The target is a ClpX-type ZB domain-containing protein from Planctomycetota, possibly just one domain of it.

Target sequence: MAPMQRNENGQVVISCDFCGTDWDQVRPMIEGHRGSVICLDCVKQAIADESAPPSQYSCTMCIRDQLPTKLKQWEPSPRPPAANPTAIICHDCLQQASQAFHRDNDVPWSKPQ

Starting nanobody, numbered sequentially along the chain: QVQLVETGGGLVQPGGSLRLSCTASGFTFSTRRMTWYRQAPGKQRELVAVITSRELSTNYTDSVRGRFTISRDNTKNMVYLQMNSLKPEDTAVYYCNVLGIPSWGQGTQVTVSS

Predicted complex (target, then binder):
Amino acid sequence: MAPMQRNENGQVVISCDFCGTDWDQVRPMIEGHRGSVICLDCVKQAIADESAPPSQYSCTMCIRDQLPTKLKQWEPSPRPPAANPTAIICHDCLQQASQAFHRDNDVPWSKPQ
Amino acid sequence: QVQLVETGGGLVQPGGSLRLSCTASGFTFSTRRMTWYRQAPGKQRELVAVITSRELSTNYTDSVRGRFTISRDNTKNMVYLQMNSLKPEDTAVYYCNVLGIPSWGQGTQVTVSS
């Protein structure tokens, strides 16, 4: 997958793979492999909605392929048009991202109970 | 807590060069994308350069492409911006930043004047 750090009208634009919303110097985000990005809002949705997928899948954040259906995942539903059309985050990466946000003193969010 | 300290700015003639440095702490540097921004007087802060943590993939605004080079040293928690062929339009306060963490240092002033 290509990194989400593209040029638009001569400017670098960095966007969340899962919602397509641009980095605005404020919204919290976590980088994965190959320049993948998930924002805090998407992490919150993913924690609420992750589920067992119907078939093997690839995780955008860790780039592992053919992940088993027992490993829960999340993808946006409905998928925003600006989002990466194939973005899926596995449970392992979701846990890592939420731990990173939880430990970051400058991010006003705590993991759910 | 995230701390970012920018150094290396100064007054330079057009066509000159400067190398900016950023010391970063309070987060796992080697897994986080790093950026340089700049803010000219009366303008909004703009992203200038970006470098990923693992692939070291870079990108730049068109106004600096070919003149500026972002790099990083994950063993020292340092980010650099090599600025060549400086123009008066590059005059700004320069900031490094961690993608996705809204914490800012004081920046370092770069002034390019004839």
């Amino acid at each position: 997958m290509a990194p989400m750090q593209r040029n638009e009208n001569g400017q670098v634009v960095i966007s969340c793979d899962f919602c397509g919303t641009d980095w605005d110097q404020v919204r919290p985000m976590i980088e994965g492999h190959r320049g993948s990005v998930i924002c805090l809002d998407c992490v919150k949705q993913a924690i609420a909605d992750e589920s067992a997928p119907p078939s093997q899948y690839s995780c955008t954040m860790c780039i592992r392929d053919q992940l088993p259906t027992k490993l829960k995942q999340w993808e946006p539903s409905p998928r925003p048009p600006a989002a990466n059309p194939t973005a899926i985050i596995c449970h392992d990466c979701l846990q890592q991202a939420s731990q990173a946000f939880h430990r970051d003193n400058d991010v006003p969010w705590s993991k759910p109970q | 807590q995230v701390q970012l300290v920018e150094t290396g700015g100064g007054l330079v003639q057009p066509g000159g060069s400067l190398r900016l440095s950023c010391t970063a702490s309070g987060f796992t540097f080697s897994t986080r994308r790093m950026t340089w921004y700049r803010q000219a007087p009366g303008k909004q802060r703009e992203l200038v350069a970006v470098i990923t943590s693992r692939e070291l993939s870079t990108n730049y605004t068109d106004s600096v492409r070919g003149r500026f080079t972002i790099s990083r040293d994950n063993t020292k928690n340092m980010v650099y911006l090599q600025m060549n062929s400086l123009k008066p339009e590059d005059t700004a306060v320069y900031y490094c930043n961690v993608l996705g963490i809204p914490s800012w240092g004081q920046g370092t002033q770069v002034t390019v004047s004839s």

All structures here, and every judgment that a change strengthens, weakens or preserves binding, are computed rather than measured.

## Trial 1: N59F

The starting nanobody is the first reference, the best design so far. N59F alters a CDR2 residue that hydrogen-bonds to the target's N7 and Q5 backbone and rests against its V12. Relative to the reference, N59F probably binds far worse, and it is dropped. No reliable pose emerges, so the cause is uncertain, but a rigid aromatic ring may not fit here.

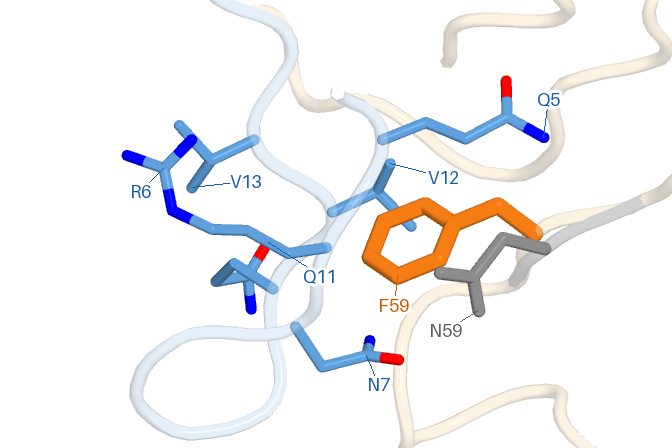
N59F, laid onto the earlier design's pose near target Q5, N7 and V12, with the old side chain gray, the new one orange and target residues blue. Throughout, dashed lines are the polar contacts of just the one model drawn; only those that persist from model to model count as bonds in the text.

## Trial 2: R33M and S57T

In CDR1, R33 forms a salt bridge with the target's E31, hydrogen-bonds to its Q5 and G35, and touches its I14. In CDR2, the backbone of S57 bonds to target Q5. With R33M and S57T, predicted binding improves, and this variant becomes the reference.

M33 keeps a backbone bond to target E31 and lies against Q5, E31 and G35, while T57 makes no lasting contact. Binder L47 and L99 now reach target I14 and V37, respectively. Nonpolar packing may outweigh the lost polar bonds, though neither change can be credited alone.

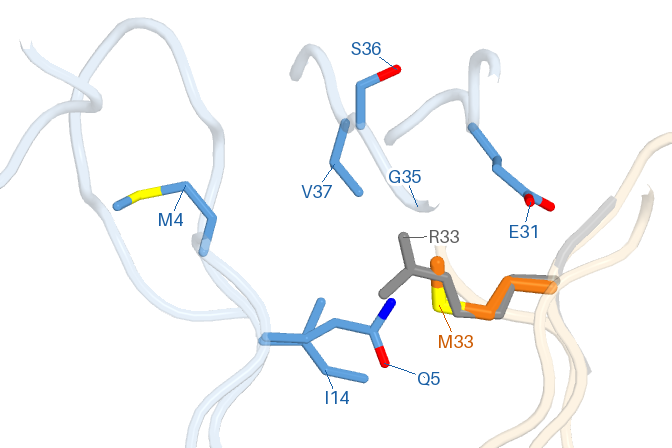
R33M among target Q5, I14, E31 and G35.

## Trial 3: E55G

E55G removes a CDR2 side chain near the target's like-charged E31. E55 also leans on target R34 and bonds to its backbone. With E55G in place, the binder is predicted to fall far short of the reference, so E55 stays. The pose is too uncertain to read. The hold on R34 may matter more than any repulsion, and glycine may also loosen the loop.

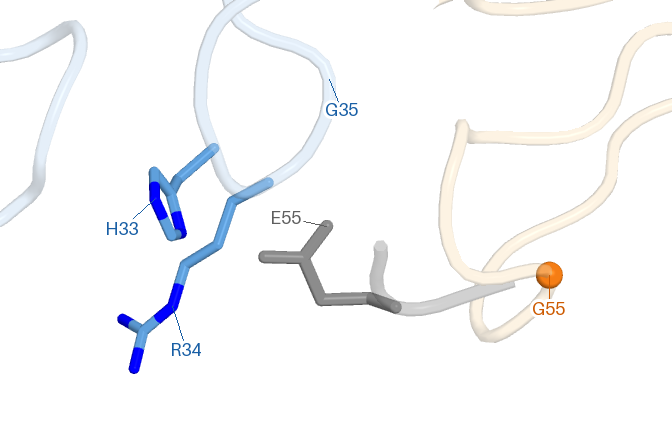
E55G, laid onto the earlier design's pose beside target H33, R34 and G35.

## Trial 4: N59L

N59L changes the CDR2 asparagine, which now bonds to the target's N7 and touches its V12. Our model suggests that N59L enhances recognition of the target, and it joins the reference.

L59 nestles against target R6, N7 and V12. Binder D62 gains a hydrogen bond to target N7, while binder R65 loses one. Leucine, smaller and more adaptable than phenylalanine, probably covers this surface without crowding it.

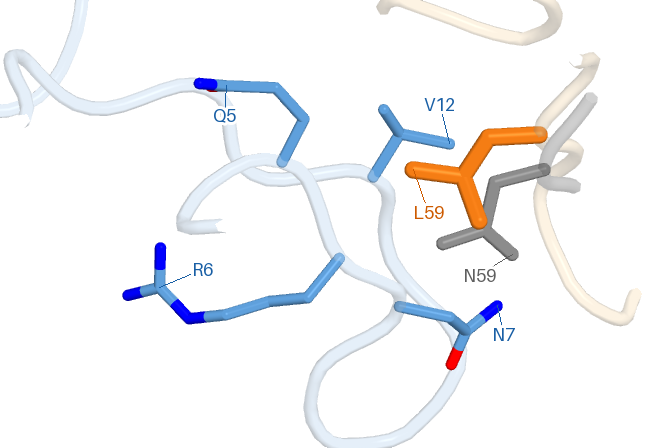
N59L beside target Q5, R6, N7 and V12.

## Trial 5: T52K

T52K lengthens a CDR2 residue that only grazes the target's E31 and G35. Carrying T52K, the binder is expected to attach much less firmly, and the change is discarded.

K52 forms no salt bridge with target E31. It settles on target G35, which binder M33 no longer covers. The lysine may displace a useful neighbour without finding a partner for its charge.

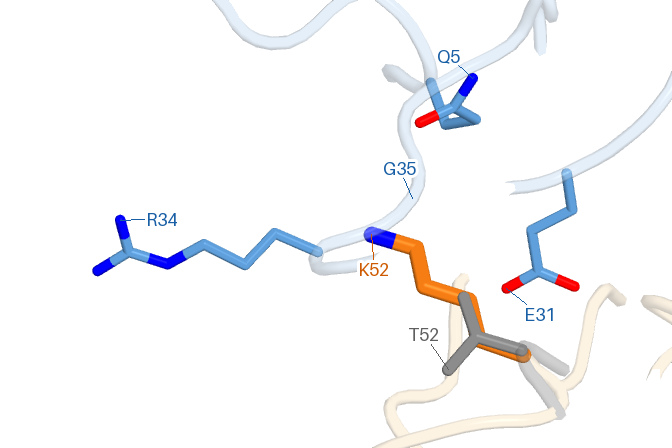
T52K near target E31, R34 and G35.

## Trial 6: T35I

T35I replaces a CDR1 threonine that has no consistent contact with the target. The computed verdict is that T35I stabilizes binding, and it is carried into the reference.

I35 only brushes target I14 and W23, but binder L99 gains contact with target M29. Isoleucine may help by filling out the hydrophobic cluster around L99.

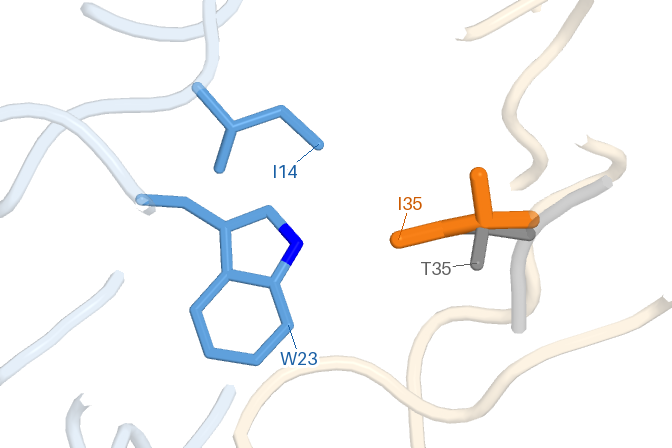
T35I facing target I14 and W23.

## Trial 7: G100W

G100W adds a large ring in CDR3, where glycine skims the target's W23, R27, P28 and M29. Relative to the reference, G100W probably binds far worse, so it is set aside.

W100 presses on target P28, M29 and D104. However, binder R32, Y37 and R45 lose their hydrogen bonds to target M29, W23 and Q25, respectively. Accommodating this particular ring seems to disturb the surrounding interface.

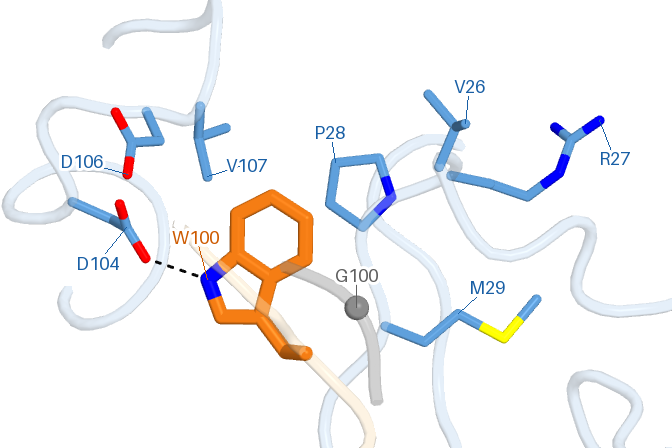
G100W near target P28, M29 and D104.

## Trial 8: I35T and S53D

I35T restores threonine beside the target's I14 and W23. S53D alters a CDR2 serine that bonds to target E31 through both backbone and side chain. With both changes, predicted binding weakens sharply, and neither is kept.

D53 has only marginal contact with target E31, and T35 with target I14. Hydrogen bonds from binder R32, Y37 and R45 also vanish. Aspartate probably repels the glutamate, but undoing T35I may share the blame.

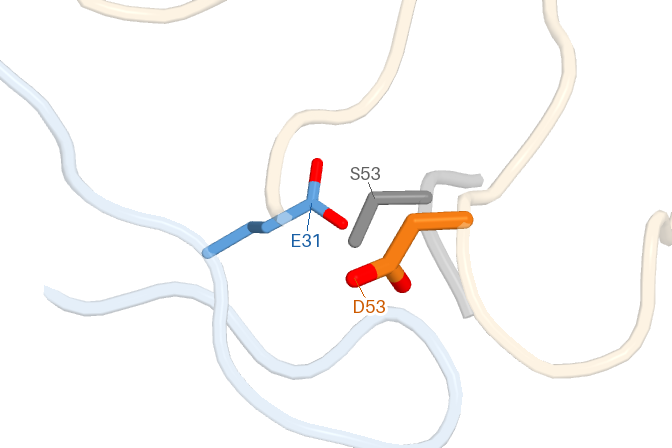
S53D beside target E31.

## Trial 9: L99P and P102A

Both changes lie in CDR3, where L99 sits against the target's I14, W23, M29 and V37, and P102 lightly touches its Q25 and V26. With L99P and P102A in place, the modelled binder appears to underperform the reference badly, and the pair is dropped.

P99 retains only target W23, and A102 grazes target D106. Lost hydrophobic packing is a likely cause, though this trial cannot separate the changes.

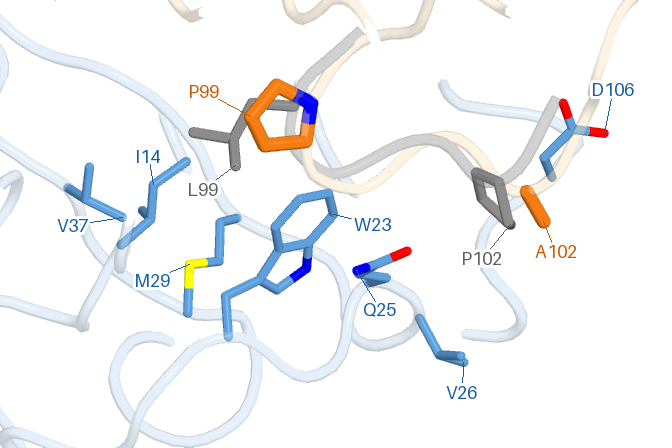
L99P and P102A with target I14, W23, V26, M29 and V37.

## Trial 10: S53P

S53P puts proline in place of the CDR2 serine that hydrogen-bonds to the target's E31. Our model suggests that S53P greatly hinders recognition, so serine stays.

P53 has no persistent target contact. Proline has neither a backbone NH nor a hydroxyl to donate a hydrogen bond. Together with the aspartate variant, this suggests that target E31 needs a donor here.

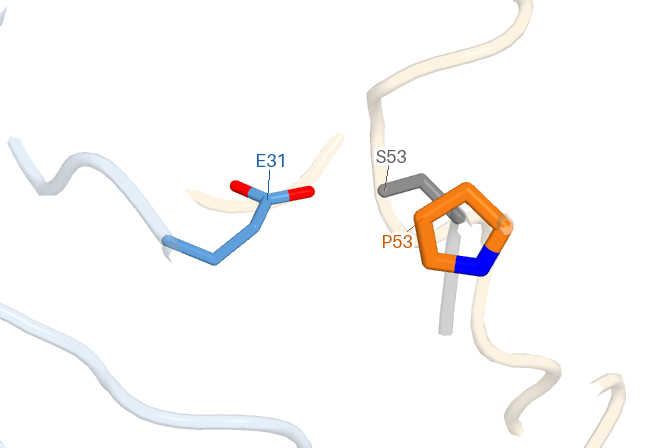
S53P next to target E31.

## Trial 11: I101T

I101T makes a CDR3 residue more polar, at a spot just within reach of the target's W23, D104 and D106. Carrying I101T, the binder is expected to attach about as firmly as before, and the reference keeps isoleucine.

T101 skims target W23, Q25 and D106, and binder R32 loses its bond to target M29. Neither that bond nor this side chain seems to contribute much.

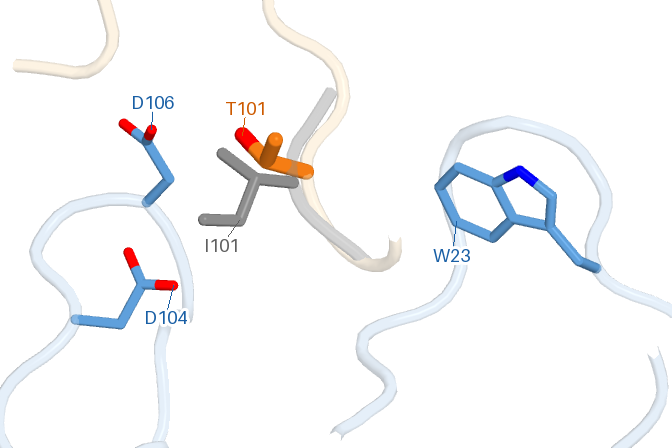
I101T near target W23, D104 and D106.

## Trial 12: E55G and L59N

In CDR2, E55G removes the side chain holding the target's R34, and L59N reverts the leucine lying on its Q5, R6 and V12. The pair is predicted to be strongly destabilizing for binding and is discarded.

N59 regains its hydrogen bonds to target Q5 and N7, but G55 makes no stable contact, and binder R54 leaves target H33. Earlier trials favored both E55 and L59, so both changes probably cost something.

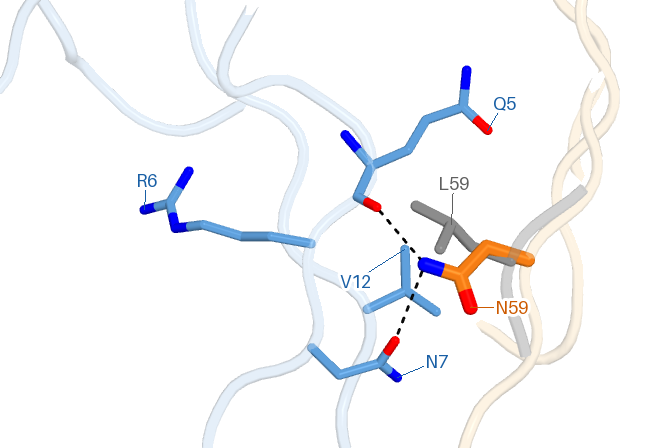
L59N beside target Q5, R6, N7 and V12.

## Trial 13: L99P

L99P alone now replaces the CDR3 leucine touching the target's I14, W23, M29 and V37. Relative to the reference, it probably binds far worse, and leucine stays.

P99 again reaches only target W23, while binder Y37 and R45 lose their hydrogen bonds. Proline is probably too short for the patch and may distort the loop. This change could account for the result of trial 9 without P102A.

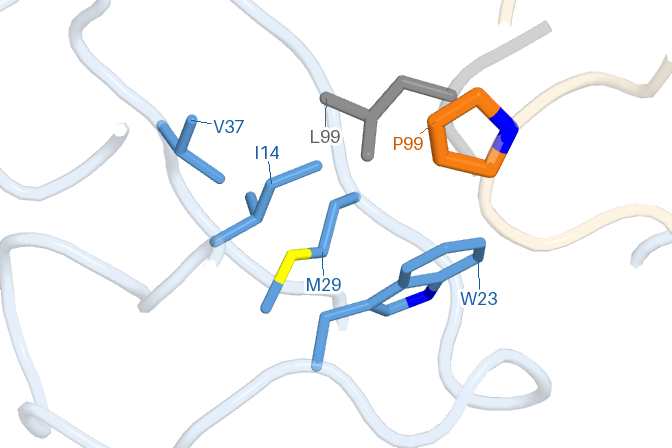
L99P facing target I14, W23, M29 and V37.

## Trial 14: R54L

R54L removes the charge from a CDR2 residue resting on the target's H33. With R54L, predicted binding weakens, and the change is not kept.

L54 still lies against target H33, so the contacts do not explain the decline. Arginine's positive charge may help near target E31 and binder E55.

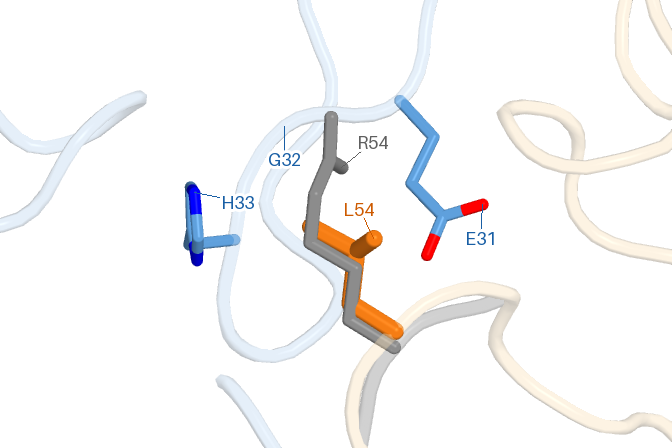
R54L near target E31, G32 and H33.

## Trial 15: R54I and G100Y

R54I changes the same arginine on the target's H33, and G100Y enlarges the CDR3 glycine near its W23, R27, P28 and M29. With both in place, the binder is predicted to trail the reference by a wide margin, and the pair is dropped.

I54 touches target G32 and H33. Y100 bonds to target M29, A100 and D104 and lies against its I30 and F101, but binder R32 and Y37 lose hydrogen bonds. Losing the arginine may contribute, although the effects are entangled.

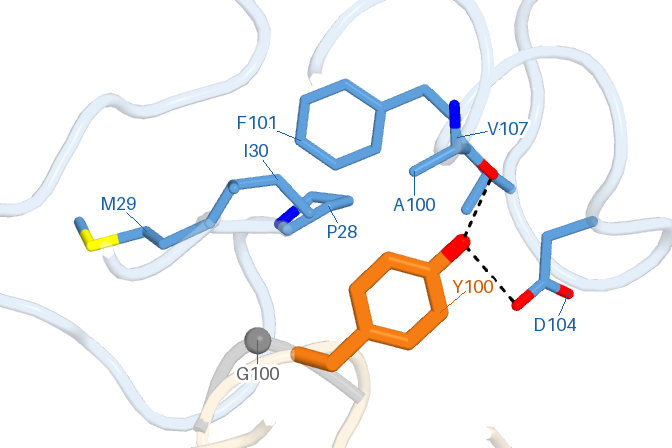
G100Y among target M29, I30, A100, F101 and D104.

## Trial 16: G100Y

G100Y is now the only change, replacing the glycine that skims the target's W23, R27, P28 and M29. Our model suggests that it has little effect on recognition, so the reference keeps glycine.

Y100 bonds to target M29 and D104 and touches its I30 and F101. Binder R32 loses its bond, but Y37 and R45 keep theirs, which may explain why tyrosine is tolerated where tryptophan is not. The decline in trial 15 therefore probably stems from R54I or the combination.

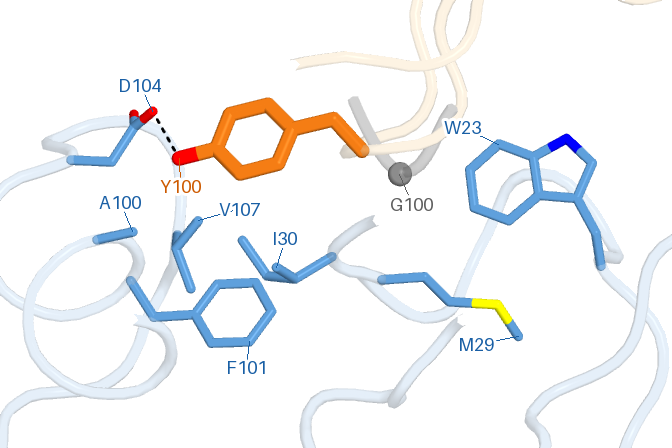
G100Y with target M29, I30, F101 and D104.

## Trial 17: L59G

L59G strips away the CDR2 side chain covering the target's Q5, R6 and V12. Carrying L59G, the binder is expected to attach far less firmly, and leucine is retained.

G59 hardly reaches target V12, and binder Y60 loses its backbone bond to target N7. Size and polarity both seem to matter: glycine offers too little, phenylalanine perhaps too much, and leucine fares better than asparagine.

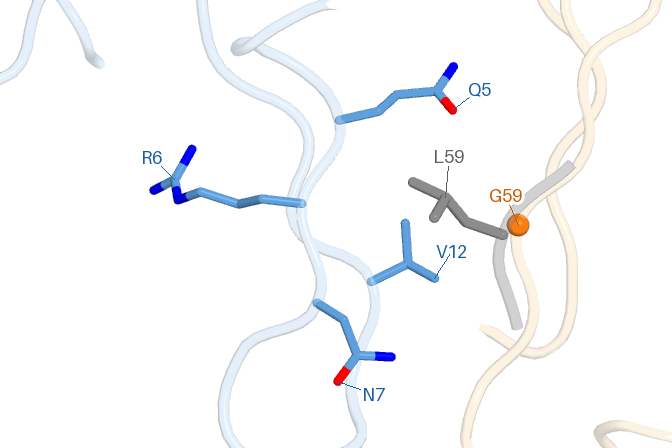
L59G near target Q5, R6, N7 and V12.

## Trial 18: I35L and L99H

I35L reshapes the CDR1 residue brushing the target's I14 and W23, while L99H changes the CDR3 leucine on its I14, W23, M29 and V37. The computed verdict is that the pair destabilizes binding, and neither change is adopted.

Both new residues keep their predecessors' partners, though binder R45 loses its bond to target Q25. Polar histidine may suit this greasy patch less well, but I35L could also contribute.

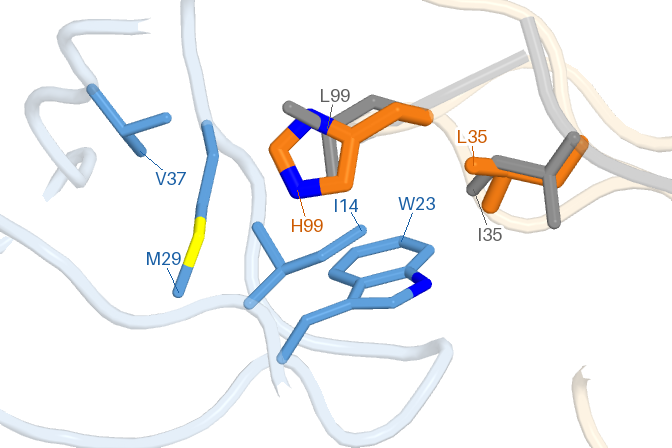
L99H and I35L against target I14, W23, M29 and V37.

## Trial 19: M33K and R54L

M33K puts a charge on the CDR1 residue lying against the target's E31 and G35, and R54L replaces the arginine on its H33. Relative to the reference, the pair probably binds far worse and is discarded.

K33 hydrogen-bonds to target Q5 and G35 but forms no salt bridge with E31, while L54 touches target G32 and H33. R54L alone gives a smaller decline, so lysine probably adds to it, perhaps by burying an unpaired charge.

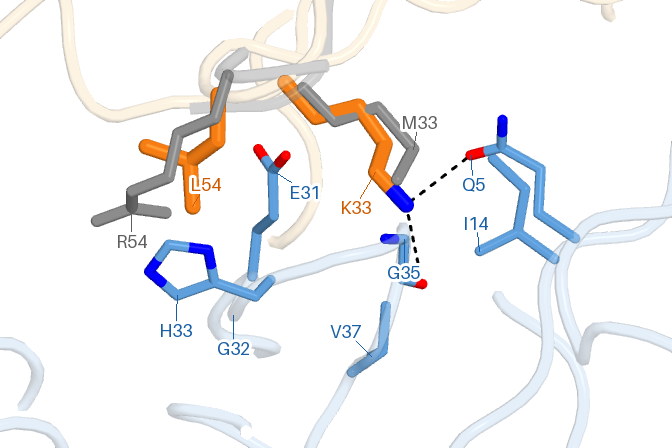
M33K and R54L around target Q5, E31, H33 and G35.

## The best design

The best design is the reference from trial 6, carrying R33M, T35I, S57T and N59L. It is predicted to bind far better than the starting nanobody, with a confidently modelled interface.

Final sequence: QVQLVETGGGLVQPGGSLRLSCTASGFTFSTRMMIWYRQAPGKQRELVAVITSRELTTLYTDSVRGRFTISRDNTKNMVYLQMNSLKPEDTAVYYCNVLGIPSWGQGTQVTVSS

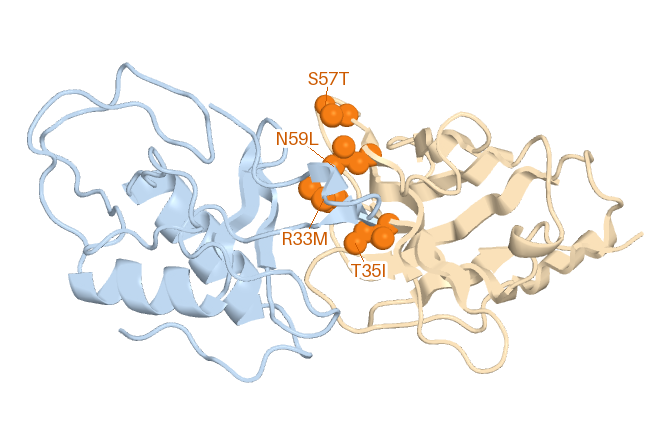
The final complex, with the target pale blue, the binder pale orange and side chains that differ from the start as orange spheres.

## What this target wants

The predictions favor medium-sized nonpolar side chains at several binder positions. L99, supported by I35, covers the target's I14, W23, M29 and V37 patch, and L59 covers its Q5, R6 and V12. Methionine appears to suit binder position 33, although it is only tested alongside S57T.

Around the target's E31 to R34 stretch, the predictions favor keeping CDR2 polar: a small hydrogen-bond donor at 53, arginine at 54 and glutamate at 55. Framework residues complete the interface, with binder Y37 and R45 bonding to target W23 and Q25, and binder Y60 and D62 to target N7. Binder position 101 accepts threonine and position 100 accepts tyrosine, with no predicted gain.

The predictions argue against proline at binder positions 53 and 99, glycine at 55 and 59, phenylalanine at 59, tryptophan at 100, leucine at 54 and lysine at 52. Aspartate at 53 and lysine at 33 also look unfavorable, though each is seen only in a pair. Added contacts do not by themselves improve predicted binding, especially when they displace existing ones.